Mutating a nanobody against YoeB

The target was the bacterial endoribonuclease YoeB.

Target sequence: MELRWSKNALKDIEYWKKTDSTKVKRIKELINNIVDSPYEGIGKPEPLRFEWTGYWSRRINSEHRLIYKYNEQYIEIVSCRYHYGK

Starting nanobody, numbered sequentially along the chain: QVQLVESGGGLVQPGGSLRLSCVDSRSIFIVLSMNWYRQAPGKERELVAALISRSSTYYADSVKGRFTISRDNAKNTVYLQMRDLKPEDTAVYYCNLMYLNPDIDDPWGQGTQVTVSS

A model of the two together, with the target as the first chain:
């Protein structure tokens, strides 16, 4: 299993490292759960629709989401700030 | 327990090159990324380069085309090759690992000074 970060996701994680390390910890918890159970678990996993079909979200908190795509070869983190695709 | 040791800094003239090294103490924790940051006096620490996966790297816009991050798995060493150095590259450079485990601290090295001056 390979973890991939988009350029936007790297920008988001650097933002959290500077402003609120509790979000970094939460993001790590979500990733751990995705590795174990890609479509069930913490953060209210929800599939995205339409042009984002194949992508899923997990809640970082009420405002922010972790957006990812999973297959048996990799997990791609697309975003970890704001509501992606709202 | 985990110790990162940076080396390779120094004084260099504009246009010169340096290669920074970071030796990862034998950690058993899964690493999400291997990072080089820098901090100039009076400025915030900034991410300069990162290795995220075997095929995925990041570079800050200010260093693209001049800096290269790489890893030697046999030596557990991460490198930052810096070319065409400029006075604005003057900073303390820090190696950092981001672990997947949320319950342990991400380790930092002590830093290595790079000074670009004529």
């Amino acid at each position: 299993m390979e973890l991939r970060w988009s350029k936007n996701a790297l920008k988001d994680i650097e933002y959290w490292k500077k402003t609120d390390s509790t979000k970094v910890k939460r993001i790590k918890e979500l990733i751990n759960n995705i590795v174990d159970s890609p479509y069930e678990g913490i953060g209210k996993p929800e599939p995205l629709r339409f042009e984002w079909t194949g992508y899923w979200s997990r809640r970082i908190n009420s405002e922010h989401r972790l957006i990812y795509k999973y297959n048996e070869q990799y997990i791609e983190i697309v975003s970890c700030r704001y509501h992606y695709g709202k | 327990q985990v110790q990162l040791v940076e080396s390779g800094g120094g004084l260099v003239q504009p246009g010169g090159s340096l290669r920074l090294s970071c030796v990862d103490s034998r950690s058993i924790f899964i690493v999400l990324s291997m990072n080089w940051y820098r901090q100039a006096p009076g400025k915030e620490r900034e991410l300069v380069a990162a290795l995220i996966s075997r095929s995925s790297t990041y570079y800050a816009d200010s260093v693209k085309g001049r800096f290269t991050i790489s890893r030697d798995n046999a030596k557990n060493t991460v490198y930052l090759q810096m070319r065409d150095l400029k006075p604005e590259d003057t900073a303390v450079y820090y190696c950092n690992l981001m672990y997947l485990n949320p319950d342990i601290d991400d380790p930092w090295g002590q830093g290595t000074q790079v000074t670009v001056s004529s």

All structures and effects on binding described here came from computer prediction, and none from experiment.

The starting nanobody served as the first baseline. In the mutant L32->S/S53->E, it gave up a CDR1 leucine that lay against target L3 and a CDR2 serine that hydrogen-bonded to target E2. For this variant, binding was expected to be far weaker than the baseline's, and no reliable complex emerged. Lost hydrophobic contact or repulsion between glutamates could have been responsible.

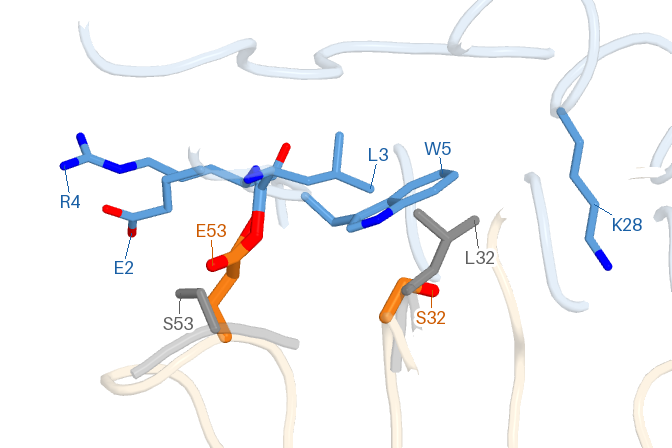
L32->S/S53->E near target E2, L3, R4 and W5, with old side chains in gray, new ones in orange and target residues in blue. Throughout, dashed lines are the polar contacts of just the one model drawn; the description keeps to bonds found in a majority of the models.

S55->Q/L100->D changed a CDR2 serine with no stable contact and a CDR3 leucine that rested on target I31 and N32. Carrying both, the nanobody was predicted to bind far worse than the baseline and could not be placed with confidence. Putting a charge beside the hydrophobic I31 was a plausible cause, though it was not tested alone.

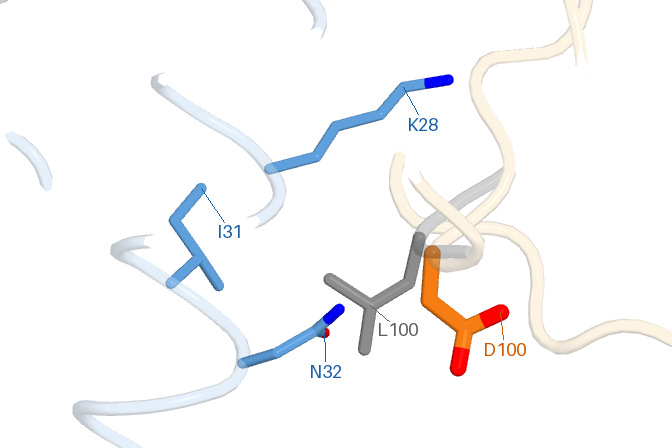
L100->D with target K28, I31 and N32.

M98->Q replaced a CDR3 methionine tucked against target I13 and K28. With this mutation, the modelled association deteriorated sharply, leaving no trustworthy binding arrangement. Glutamine is close to methionine in size, so the likely trouble was its polar amide in a hydrophobic spot.

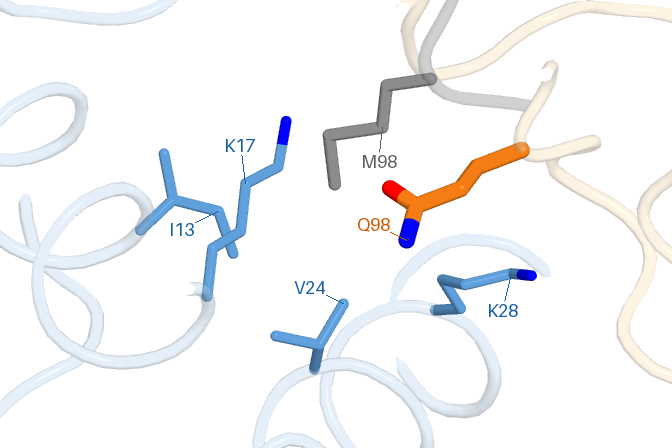
M98->Q among target I13, K17, V24 and K28.

P102->S removed a CDR3 proline that leaned on target K28 and E29. The prediction flagged it as probably much looser than the baseline. Serine kept only the K28 contact, and nanobody D103 lost its salt bridge to target K25, although framework E44 gained one to target K18. Proline's rigid ring may have both supplied contact surface and shaped the loop.

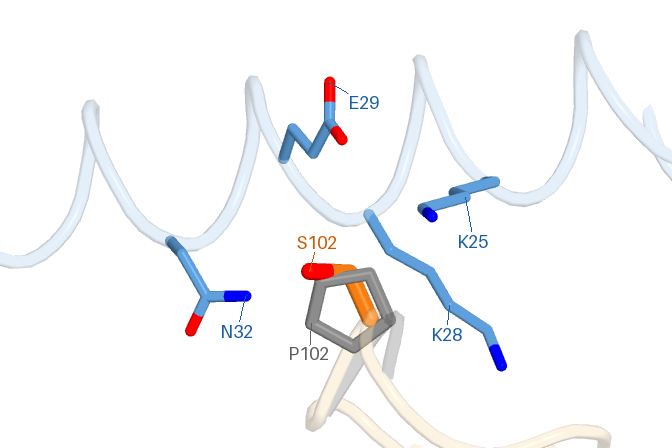
P102->S with target K25, K28, E29 and N32.

S53->Y/S55->K enlarged two CDR2 serines, of which only S53 had steadily engaged target E2. Swapped into the baseline, the pair impaired predicted binding. Both new side chains touched E2, but the hydrogen bond from position 53 was gone. Added bulk was perhaps a poor substitute for that bond.

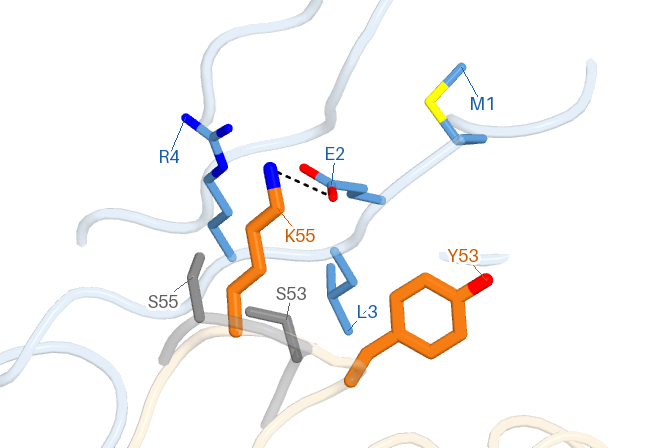
S53->Y/S55->K beside target M1, E2, L3 and R4.

R54->G stripped away a CDR2 side chain that only grazed target E2. For this variant, expected binding was on par with the baseline's, and the mutation was not kept. Glycine made similarly marginal contact, suggesting that the arginine contributed little in this design.

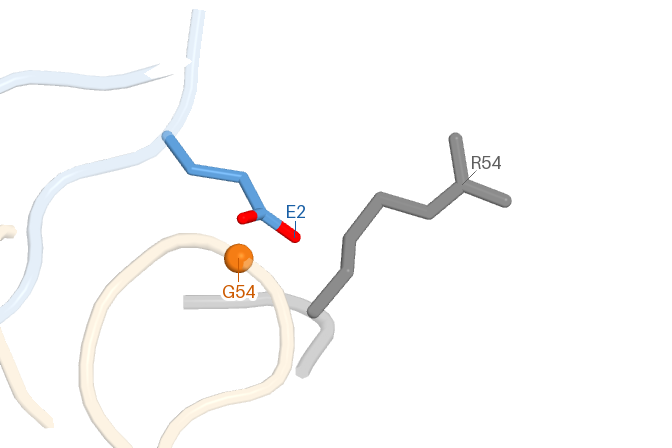
R54->G near target E2, with the old nanobody laid onto the new pose.

L100->P altered the leucine whose side chain met target I31 and N32 and whose backbone hydrogen-bonded to N32. Carrying proline there, the nanobody was predicted to bind worse than the baseline. The backbone bond survived while both side-chain contacts vanished, so leucine's reach probably mattered.

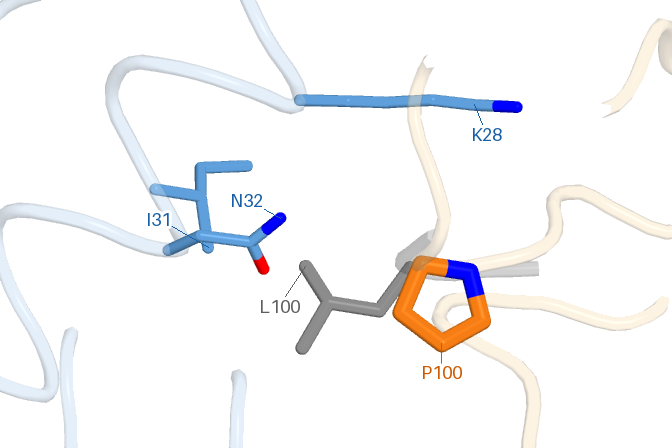
L100->P with target K28, I31 and N32.

D103->G took out the CDR3 aspartate paired with target K25. With this change, the computed association seemed to weaken. Glycine made no lasting contact. Nanobody I104 gained a backbone hydrogen bond to target K28, and nanobody K64 no longer sat near the like charge of target K7, but these shifts apparently did not repay the lost salt bridge.

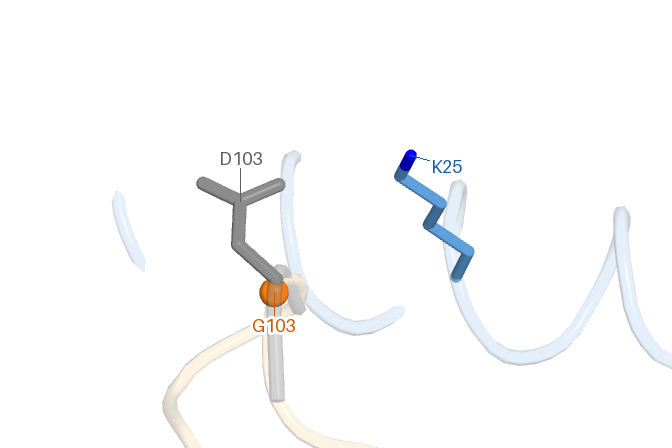
D103->G and target K25.

L32->P/L100->F exchanged two leucines, the first touching target L3 and the second target I31 and N32. This mutant was flagged as probably far looser than the baseline, with no dependable predicted complex. Proline may have distorted CDR1, or phenylalanine may have crowded its site, and the two effects could not be separated.

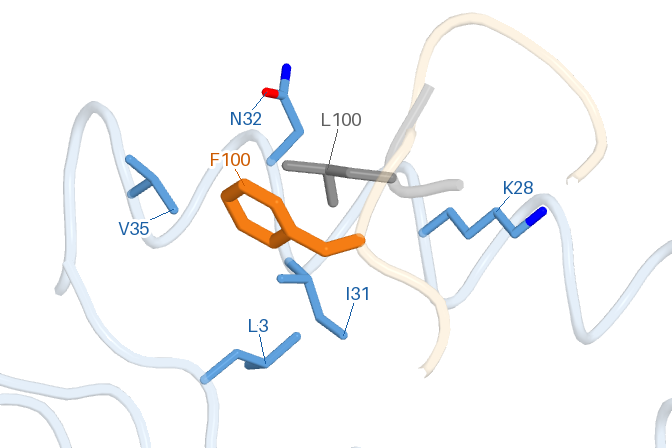
L100->F among target L3, K28, I31, N32 and V35.

L32->W put a large aromatic ring where leucine had met target L3. Introduced into the baseline, it reduced predicted binding. Tryptophan reached target L3 and I31, while nanobody L100 lost its own contact with I31. The ring may have displaced its neighbour, at a cost exceeding the new links from nanobody E44 to target K18 and from nanobody S53 to the backbone of target L3.

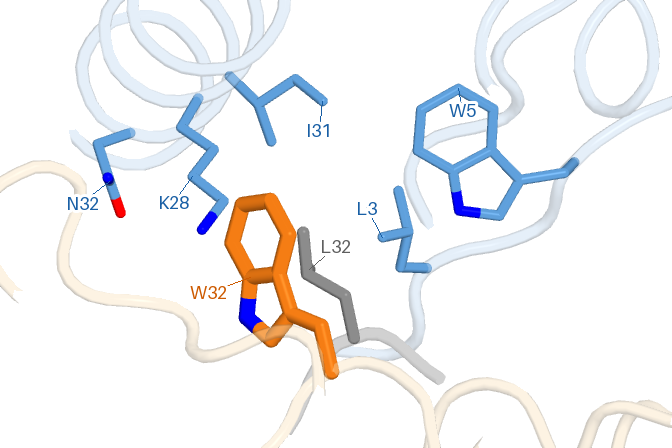
L32->W with target L3, W5, K28, I31 and N32.

L100->T shortened the side chain lying on target I31 and N32 and made it more polar. For this variant, binding was expected to be weaker than the baseline's. Like proline, threonine retained just the backbone bond to N32. Nanobody E44, S53 and S55 picked up polar contacts, which seemingly could not replace leucine's packing.

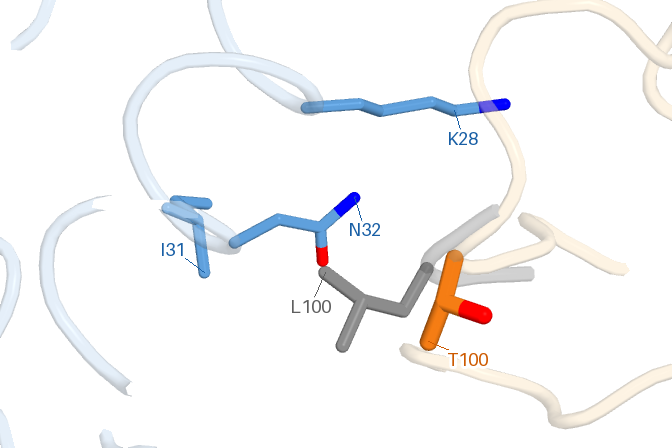
L100->T beside target K28, I31 and N32.

D106->S neutralized the CDR3 aspartate that formed a salt bridge with target K28. Carrying it, the nanobody bound worse than the baseline in the prediction. Serine found no steady partner. As at position 103, an acidic side chain appeared to suit the lysines along this target helix.

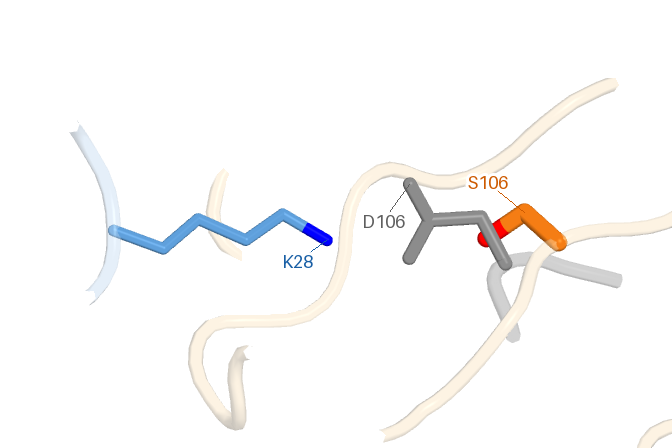
D106->S and target K28.

M98->F replaced the methionine that sat against target I13 and K28. With phenylalanine, the modelled association improved, and this mutant became the baseline. The ring kept both contacts and added target W5, K17 and V24. It probably filled more of a hollow lined by hydrophobic residues and the carbon stems of lysines, which would also explain glutamine's poor showing.

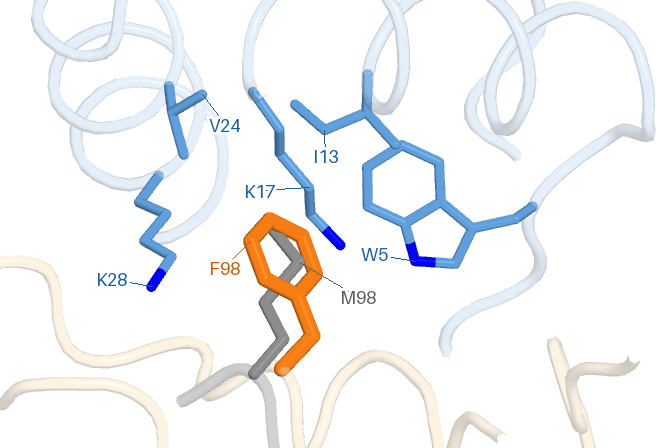
M98->F among target W5, I13, K17, V24 and K28.

L32->F/Y99->F changed the leucine that now touched target L3 and W5, along with a CDR3 tyrosine whose backbone bonded to target K28. The prediction marked the pair as probably much looser than the baseline and gave no convincing placement. Given the tryptophan result, crowding at position 32 seemed plausible, but the lost tyrosine hydroxyl could not be ruled out.

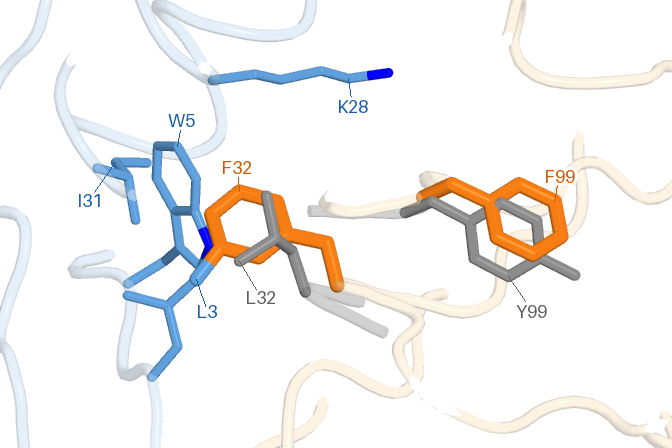
L32->F/Y99->F with target L3, W5, K28 and I31.

F29->S/I52->L altered a CDR1 phenylalanine with no consistent target contact and a CDR2 isoleucine resting on target W5 and L10. Swapped in together, they boosted predicted binding, and both joined the baseline. Leucine kept those contacts and added target K7, while S29 stayed unengaged and nanobody P102 lost a contact with target K25. Leucine's different branching may have fitted better, although neither mutation was tried alone.

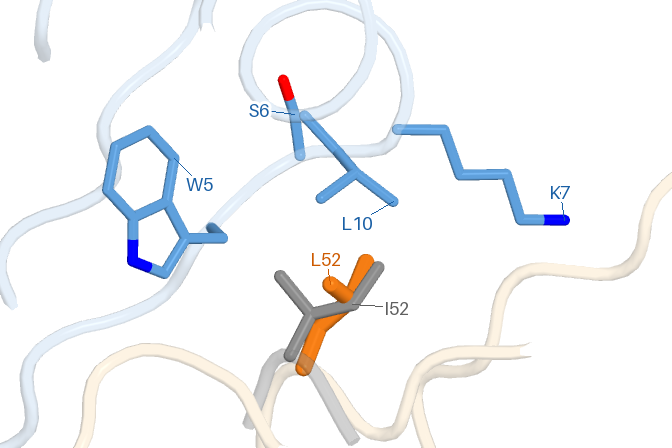
I52->L beside target W5, S6, K7 and L10.

Y58->M/P102->E replaced a CDR2 tyrosine on target L10 and the proline on target K28 and E29. For this variant, expected binding fell far below the baseline's. Methionine touched target L10 and K11, but glutamate merely brushed K28. The earlier serine mutant pointed to the missing proline as a likely cause, possibly compounded by a negative charge near E29.

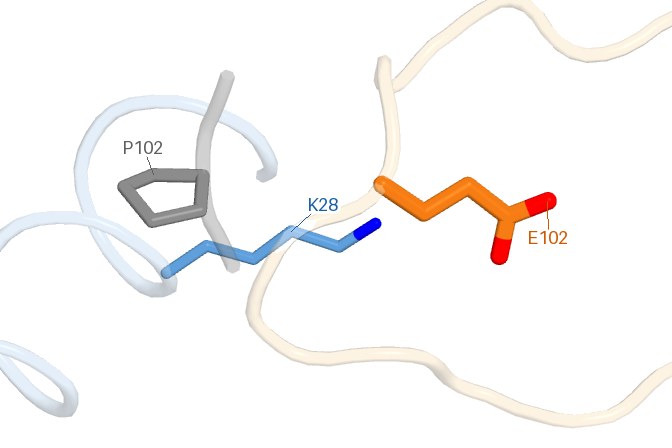
P102->E near target K28, with the old nanobody laid onto the new pose.

M34->T changed a CDR1 methionine that had no stable contact with YoeB. Carrying threonine, the nanobody was predicted to bind better, and this became the new baseline. Threonine made no stable contact either, so the interface contacts did not explain the gain.

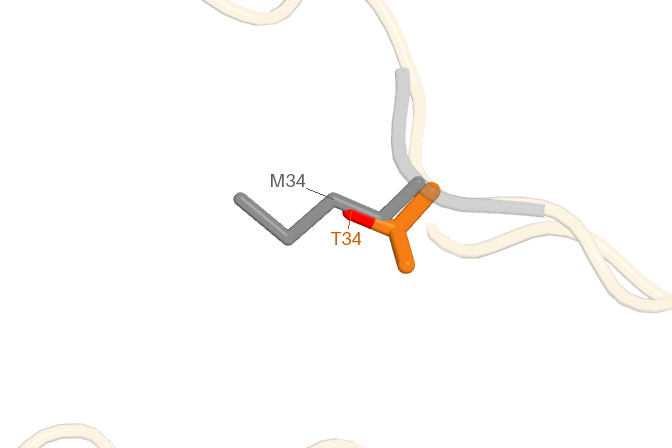
M34->T, with no target residue close enough to be drawn.

Y99->L swapped the tyrosine that held target K28 through a backbone hydrogen bond. With leucine, the computed association seemed to hold, and the baseline kept its tyrosine. The bond persisted, presumably because it did not need an aromatic side chain.

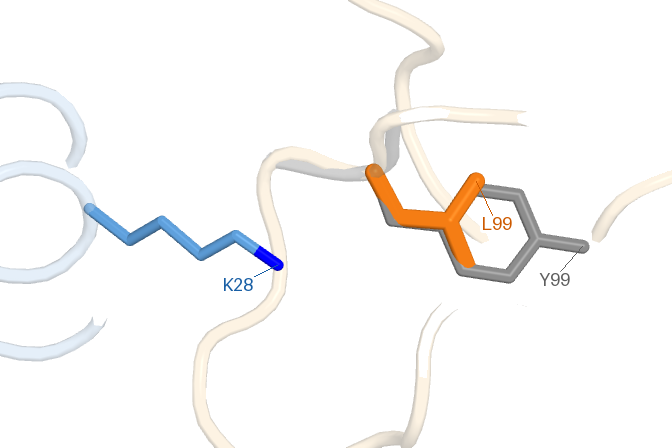
Y99->L and target K28.

S33->I enlarged a CDR1 serine that lay just within reach of target W5 and L10. It was flagged in the prediction as probably looser than the baseline. Isoleucine settled against both residues, and nanobody E44, A50 and L52 gained contacts, but nanobody T57 lost its backbone hydrogen bond to target K7. The extra bulk may have shifted CDR2, though the contacts alone gave no clear explanation.

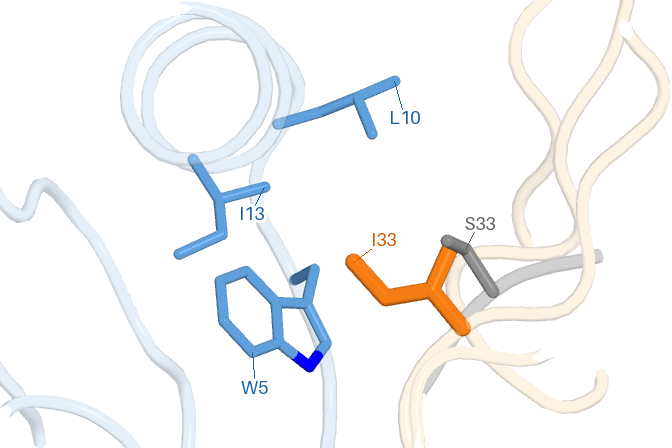
S33->I with target W5, L10 and I13.

The best design overall carried F29->S/M34->T/I52->L/M98->F. Its interface was modelled with confidence, and it was predicted to bind far better than the starting nanobody.

Final sequence: QVQLVESGGGLVQPGGSLRLSCVDSRSISIVLSTNWYRQAPGKERELVAALLSRSSTYYADSVKGRFTISRDNAKNTVYLQMRDLKPEDTAVYYCNLFYLNPDIDDPWGQGTQVTVSS

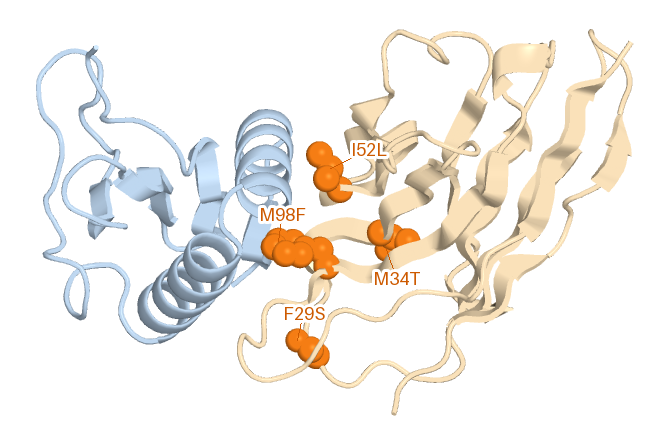
The whole final complex, with YoeB in pale blue, the nanobody in pale orange and the side chains that differ from the start as orange spheres.

The predictions favored a binder that covered YoeB's hydrophobic patches and paired acids with the nearby lysines. In CDR3, that meant phenylalanine at 98 against target W5, I13 and V24, leucine at 100 against target I31 and N32, and proline at 102 against target K28 and E29. Aspartates at 103 and 106 complemented target K25 and K28. Position 99 bonded through its backbone and accepted either tyrosine or leucine.

Elsewhere, the favored design placed leucine at 32 against target L3 and W5, leucine at 52 against target W5, K7 and L10, and small serines at 33 and 53. Threonine was preferred at 34 for reasons the contacts did not reveal. Framework Y37 hydrogen-bonded to target E14 and K17, while nanobody L47 and Y58 covered target L10, though none of those three was changed alone. Nanobody R54, dispensable early on, ended up in a salt bridge with target E2.

The predictions disfavored polar replacements at 98 and 100, losing the proline at 102 and removing either interface aspartate. They also argued against extra bulk at 32 and 33, where larger side chains touched more of the target yet lowered expected binding.